The target is the lipoyl-binding domain of the glycine cleavage system H protein from Bacteroides thetaiotaomicron.

Target sequence: IAYVGITDYAQEQLGDIVFVDIPTVGETLEAGETFGTIEVVKTISDLFLPLAGEILEQNEALEENPELVNKDPYGEGWLIKMK

Starting minibinder: GRVIIHMPDPKGLEQPIIFEGENIEEEFEDYKDTEYKVEYEKKGDKYIAKLEIKDKNGNEEEIIKESKDEDIEFIIQ

Folding the sequences together gives this model.
Amino acid sequence: IAYVGITDYAQEQLGDIVFVDIPTVGETLEAGETFGTIEVVKTISDLFLPLAGEILEQNEALEENPELVNKDPYGEGWLIKMK
Amino acid sequence: GRVIIHMPDPKGLEQPIIFEGENIEEEFEDYKDTEYKVEYEKKGDKYIAKLEIKDKNGNEEEIIKESKDEDIEFIIQ
Repeated sequence: IAYVGITDYAQEQLGDIVFVDIPTVGETLEAGETFGTIEVVKTISDLFLPLAGEILEQNEALEENPELVNKDPYGEGWLIKMK
Repeated sequence: GRVIIHMPDPKGLEQPIIFEGENIEEEFEDYKDTEYKVEYEKKGDKYIAKLEIKDKNGNEEEIIKESKDEDIEFIIQ
């Protein structure tokens, strides 16, 4: 089981996260494929899968609290869980 | 505890891999067919993690980190 997020540097560069879209939950993807998007005030950035595997869950807390990605990117701000 | 792995990526990806657990043993490959094996355990009051890297040409590298912090981070260049 692995969690995937964004780096502390990336959240700082992007700014305040307003929406995370993971349409790939339940799918098996290869490394380097886009698994979702992250939206900030001015733009939408693609999220690329760092390893191959099945996307098991998205972090549902980000629906109400997307700022967790900014506040705790390696902990509560995780994006997906995969195997 | 957590092991956080920052992958090298010519696409400029900023998506680290994070493993969580009291004892971690995982294997995975990146898009260049480089193989990775990560091990993590608590030893006494310290935490030890080992990252083994084997590229597609058979070249091998091993990185070992020890910390009192339960979270260990590897940055792969």

All structures here are models, so every effect on binding is a prediction rather than a measurement.

Against the target, the binder mutant with Glu14→Leu and Phe19→Ile is predicted to perform worse than the template, meaning the best design so far. In the template's second strand, Glu14 pairs its backbone with the target's Thr7, while Phe19 rests on the target's Ile1 and Ala2. The mutant finds no reliable pose, and neither edit can be singled out.

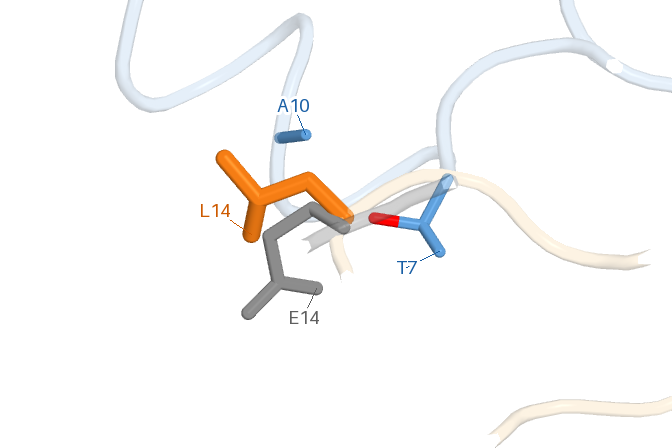
Glu14→Leu near target Thr7 and Ala10, with the old side chain gray, the new one orange and the target's residues blue. Throughout, dashed lines are the polar contacts of just the one model drawn; some don't hold up in repeat predictions, and the text doesn't count them.

The predicted verdict on Pro16→Ala is greatly improved binding. Proline lies against the target's Gly5, Ile6, Thr7 and Tyr74, but has no amide hydrogen to donate. Alanine keeps the Tyr74 contact and forms a backbone hydrogen bond with Gly5. Better strand pairing probably outweighs the packing lost here and at the binder's Gln15. This mutant becomes the template.

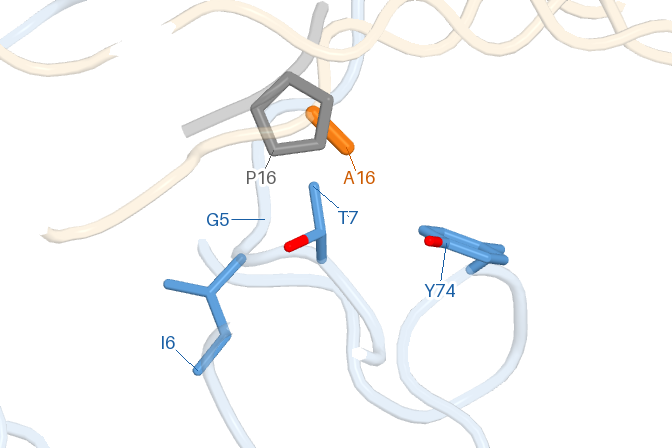
Pro16→Ala beside target Gly5, Ile6, Thr7 and Tyr74.

The Ala16→Trp mutant is expected to bind about as strongly as the template. The indole spreads over the target from Tyr3 to Thr7 and reaches Pro73, Tyr74 and Trp78, with the Gly5 bond intact. However, the binder's Ile4 and His6 lose their hold on Tyr74, which may cancel the gain. Alanine stays.

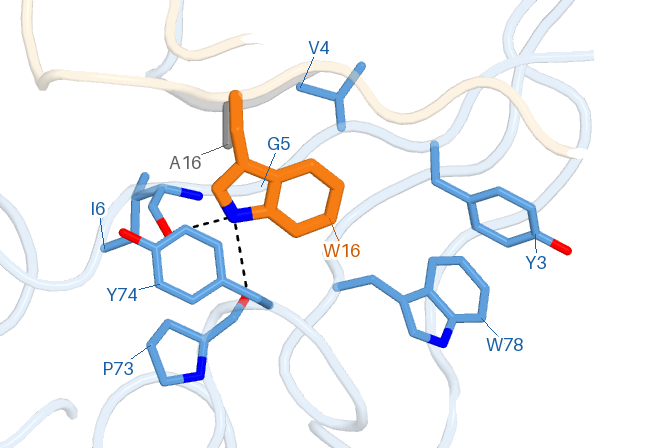
Ala16→Trp among target Tyr3, Val4, Gly5, Ile6, Pro73, Tyr74 and Trp78.

Carrying Ile17→Tyr, the binder is predicted to bind worse than the template. Isoleucine sits against the target's Pro50 and Leu51, whereas tyrosine trades Pro50 for Val4. This nonpolar patch may suit a compact, branched side chain better than a long ring with a polar tip.

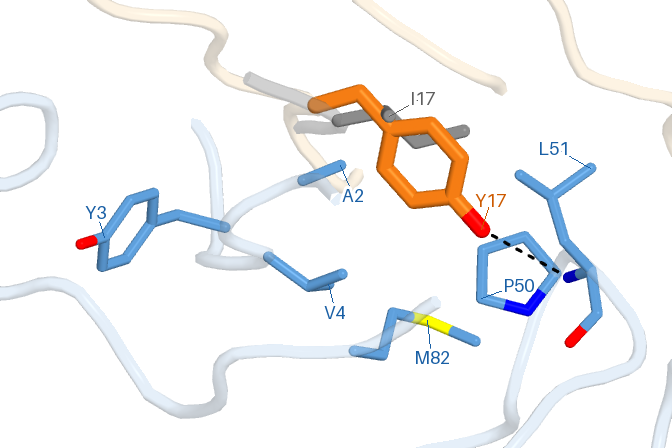
Ile17→Tyr with target Ala2, Tyr3, Val4, Pro50, Leu51 and Met82.

In the model, Glu26→Gln neither helps nor hurts binding appreciably. Both side chains, on the binder's third strand, only graze the target's Ile1, so the charge appears to matter little. The template keeps glutamate.

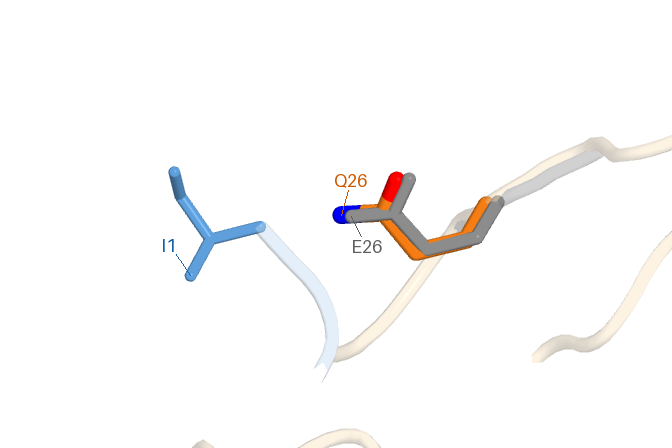
Glu26→Gln near target Ile1.

The Glu26→Ile mutant should bind less avidly than the template, by prediction. The faint contact with the target's Ile1 fades, but that hardly explains the decline. Since glutamine is tolerated, the position may prefer a long polar side chain.

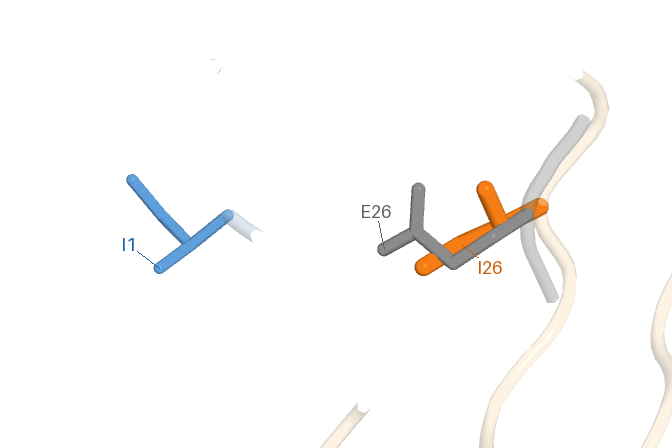
Glu26→Ile near target Ile1.

The mutant combining Arg2→His and Ala16→Lys is predicted to perform worse than the template. Arginine, on the first strand, hydrogen-bonds to the backbone of the target's Tyr74, while the shorter histidine makes no lasting contact. Lysine keeps the Gly5 pairing and adds bonds to the backbones of target Ile6 and Pro73, but the binder's Ile4 and Ile18 slip off Tyr74. Either edit could be responsible.

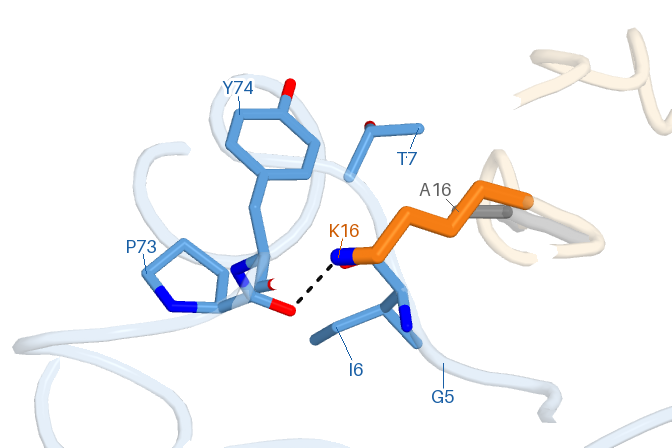
Ala16→Lys beside target Gly5, Ile6, Thr7, Pro73 and Tyr74.

For Ile18→Val, the computed verdict is essentially unchanged binding. Valine gives up isoleucine's packing against the target's Tyr3 and Tyr74 but retains the backbone hydrogen bond with Tyr3. Strand pairing seems to be this position's main contribution. The edit is not kept.

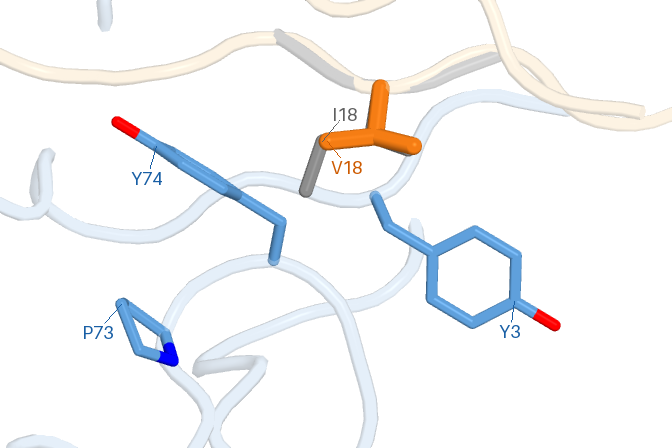
Ile18→Val near target Tyr3, Pro73 and Tyr74.

With Ala16→Met and Tyr31→Phe together, the mutant is expected to bind about as strongly as the template. Methionine adds packing on the target's Val4 and Gly5, and Phe31, in a binder loop, extends tyrosine's contact with target Ala31 to Gly32. Losses may offset these gains, as the binder's Ile4 and His6 release Tyr74 and its Ile18 stops packing on Tyr3. Neither edit is adopted here.

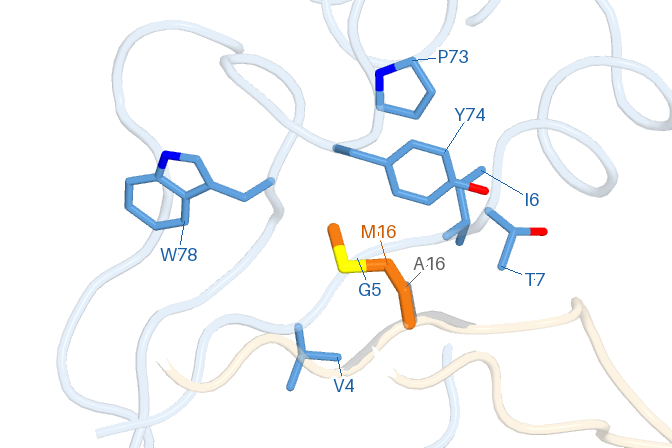
Ala16→Met among target Val4, Gly5, Ile6, Thr7, Pro73, Tyr74 and Trp78.

Carrying His6→Ala and Tyr31→Phe, the binder is predicted to bind better than the template. Histidine lies on the target's Thr7 and hydrogen-bonds to Tyr74, whereas alanine only brushes Thr7. Phe31 again covers target Ala31 and Gly32. The binder's Asp9 and Pro10 now meet the target's Phe48, and its Glu14 gains a bond to Thr7, suggesting that the binder settles more snugly. The credit cannot be divided, and both edits enter the template.

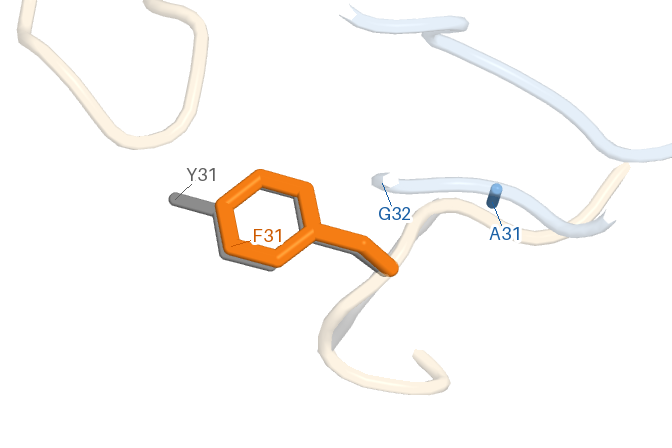
Tyr31→Phe beside target Ala31 and Gly32.

Together, Arg2→Tyr and Glu26→Asp hurt predicted binding severely. The edits replace the arginine that bonds to the backbone of target Tyr74 and shorten the side chain near target Ile1. No dependable pose emerges. Arginine's loss is a plausible cause, but position 26 has also shown sensitivity.

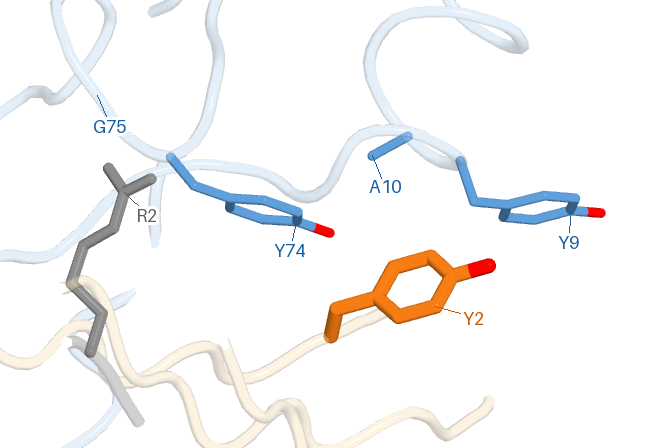
Arg2→Tyr, with the mutant overlaid on the earlier design's pose, near target Tyr9, Ala10, Tyr74 and Gly75.

The Pro10→Tyr mutant is expected to bind less avidly than the template. Tyrosine keeps this loop position's contact with the target's Phe48 and adds Gly32. Yet the binder's Asp9 leaves Phe48, its Leu13 leaves Ala10, and its Glu14 loses a bond to Thr7. Proline's rigidity may hold the loop in a shape that serves these neighbors.

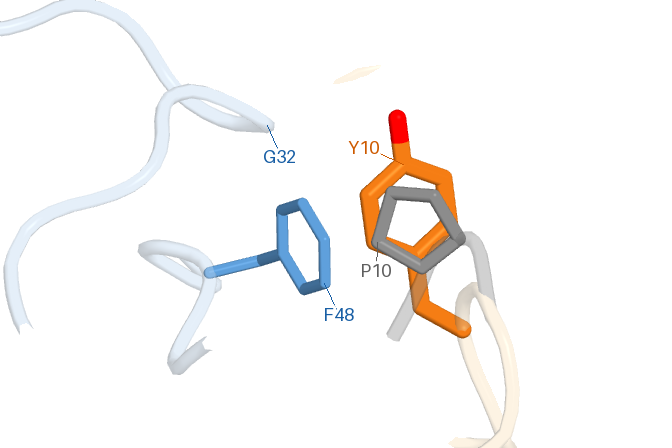
Pro10→Tyr beside target Gly32 and Phe48.

Against the target, the Leu13→Ile mutant is predicted to perform worse than the template. Leucine meets the target's helical Ala10 and Leu14, while isoleucine keeps Leu14 but exchanges Ala10 for Ile6 and Ser45. The binder's Asp9 and Pro10 both lose Phe48. Branching closer to the backbone apparently disturbs the fit of the adjoining loop.

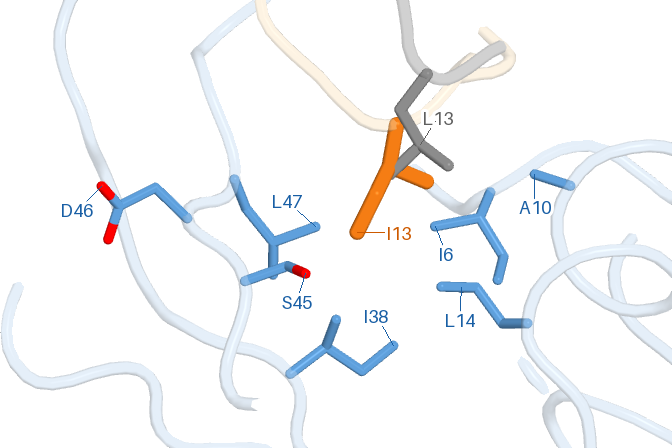
Leu13→Ile among target Ile6, Ala10, Leu14, Ile38, Ser45, Asp46 and Leu47.

The modelled verdict on Glu14→Gln is little change in binding. Glutamine reproduces glutamate's packing and hydrogen bonds with the target's Thr7, so a negative charge seems unnecessary. The template is unchanged.

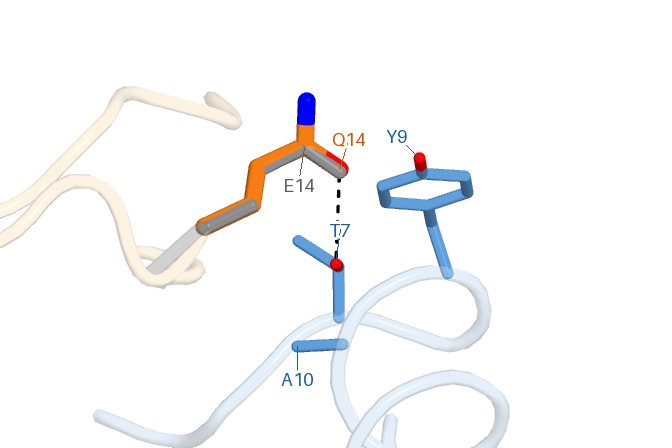
Glu14→Gln near target Thr7, Tyr9 and Ala10.

The mutant with Ala16→Lys and Ile17→Val is expected to bind far less strongly than the template. Lysine again bonds to the backbones of target Ile6 and Pro73, and valine retains the contacts with Pro50 and Leu51. However, the binder's Ile18 loses its packing on Tyr3 and Tyr74, and its Glu73 loses a bond to Tyr74. Placing a charge in a largely nonpolar site may be costly, although lysine is never tested alone.

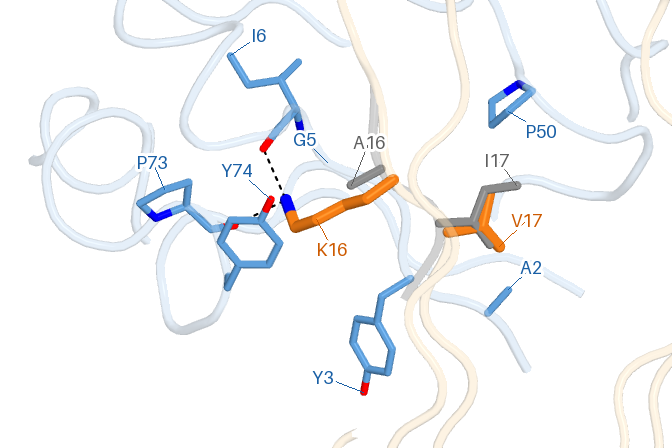
Ala16→Lys and Ile17→Val with target Ala2, Tyr3, Gly5, Ile6, Pro50, Pro73 and Tyr74.

Carrying Glu14→Met, the binder is predicted to bind much like the template. Methionine forfeits the side-chain hydrogen bond to the target's Thr7 but preserves the backbone bonds and packing, which seem to matter more. The binder's Glu73 also gains a bond to target Tyr9. Glutamate stays.

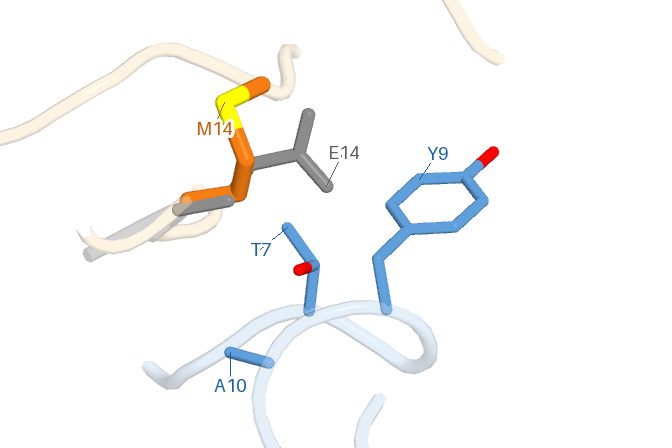
Glu14→Met near target Thr7, Tyr9 and Ala10.

In the model, Ala16→Phe helps binding. Phenylalanine keeps the Gly5 backbone bond and extends alanine's contact with Tyr74 across the target's Val4 to Thr7, Pro73 and Trp78. The binder's Ile18 and Glu73 lose contacts, but its Ile4 stays on Tyr74, unlike with tryptophan or methionine. The ring probably fills the site with less disruption, though those residues were tried on an earlier template. The edit is kept.

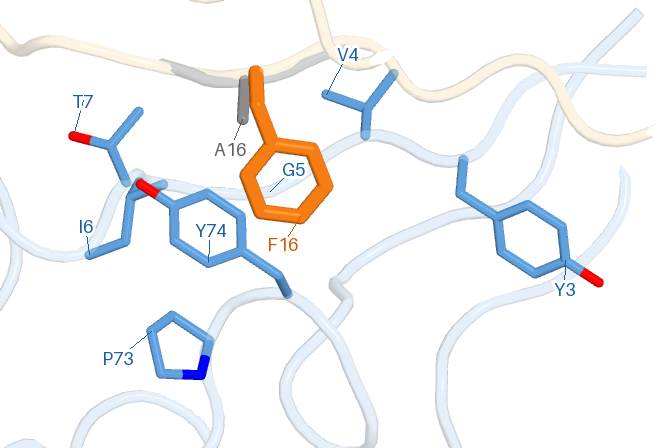
Ala16→Phe among target Tyr3, Val4, Gly5, Ile6, Thr7, Pro73 and Tyr74.

This mutant is the best design overall. It differs from the start by His6→Ala, Pro16→Phe and Tyr31→Phe, and is predicted to bind far better, with a confidently modelled interface.

Final sequence: GRVIIAMPDPKGLEQFIIFEGENIEEEFEDFKDTEYKVEYEKKGDKYIAKLEIKDKNGNEEEIIKESKDEDIEFIIQ

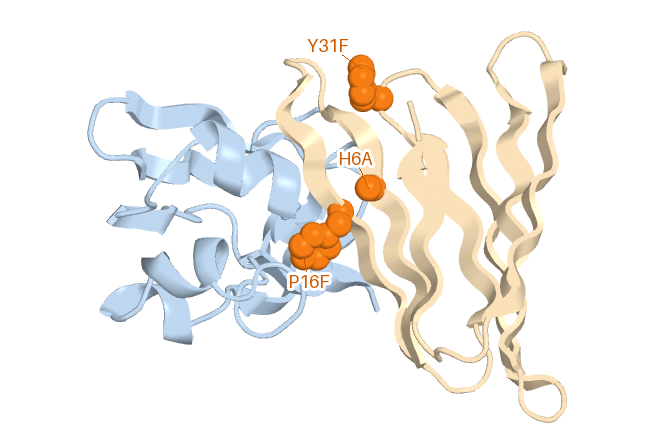
The final complex, with the target pale blue, the binder pale orange and the side chains that differ from the start as orange spheres.

The predictions favor a binder strand whose positions 14, 16 and 18 pair through the backbone with the target's Thr7, Gly5 and Tyr3. Position 16 does best with a free amide hydrogen and a phenyl ring reaching toward target Pro73, Tyr74 and Trp78. Side chains matter less at 14, where glutamate, glutamine and methionine serve, and at 18, where isoleucine and valine do.

Around that strand, the models favor Ile17 on the target's Pro50 and Leu51, Leu13 against its helix, and Pro10 on its Phe48. Ala6 and Phe31 are favored as a pair. Arg2, reaching the backbone of target Tyr74, and a long polar residue at 26 are worth retaining. The predictions argue against proline at 16, tyrosine at 10 or 17, isoleucine at 13 or 26 and, less certainly, lysine at 16. Added contacts tend not to pay when they dislodge those of neighboring residues.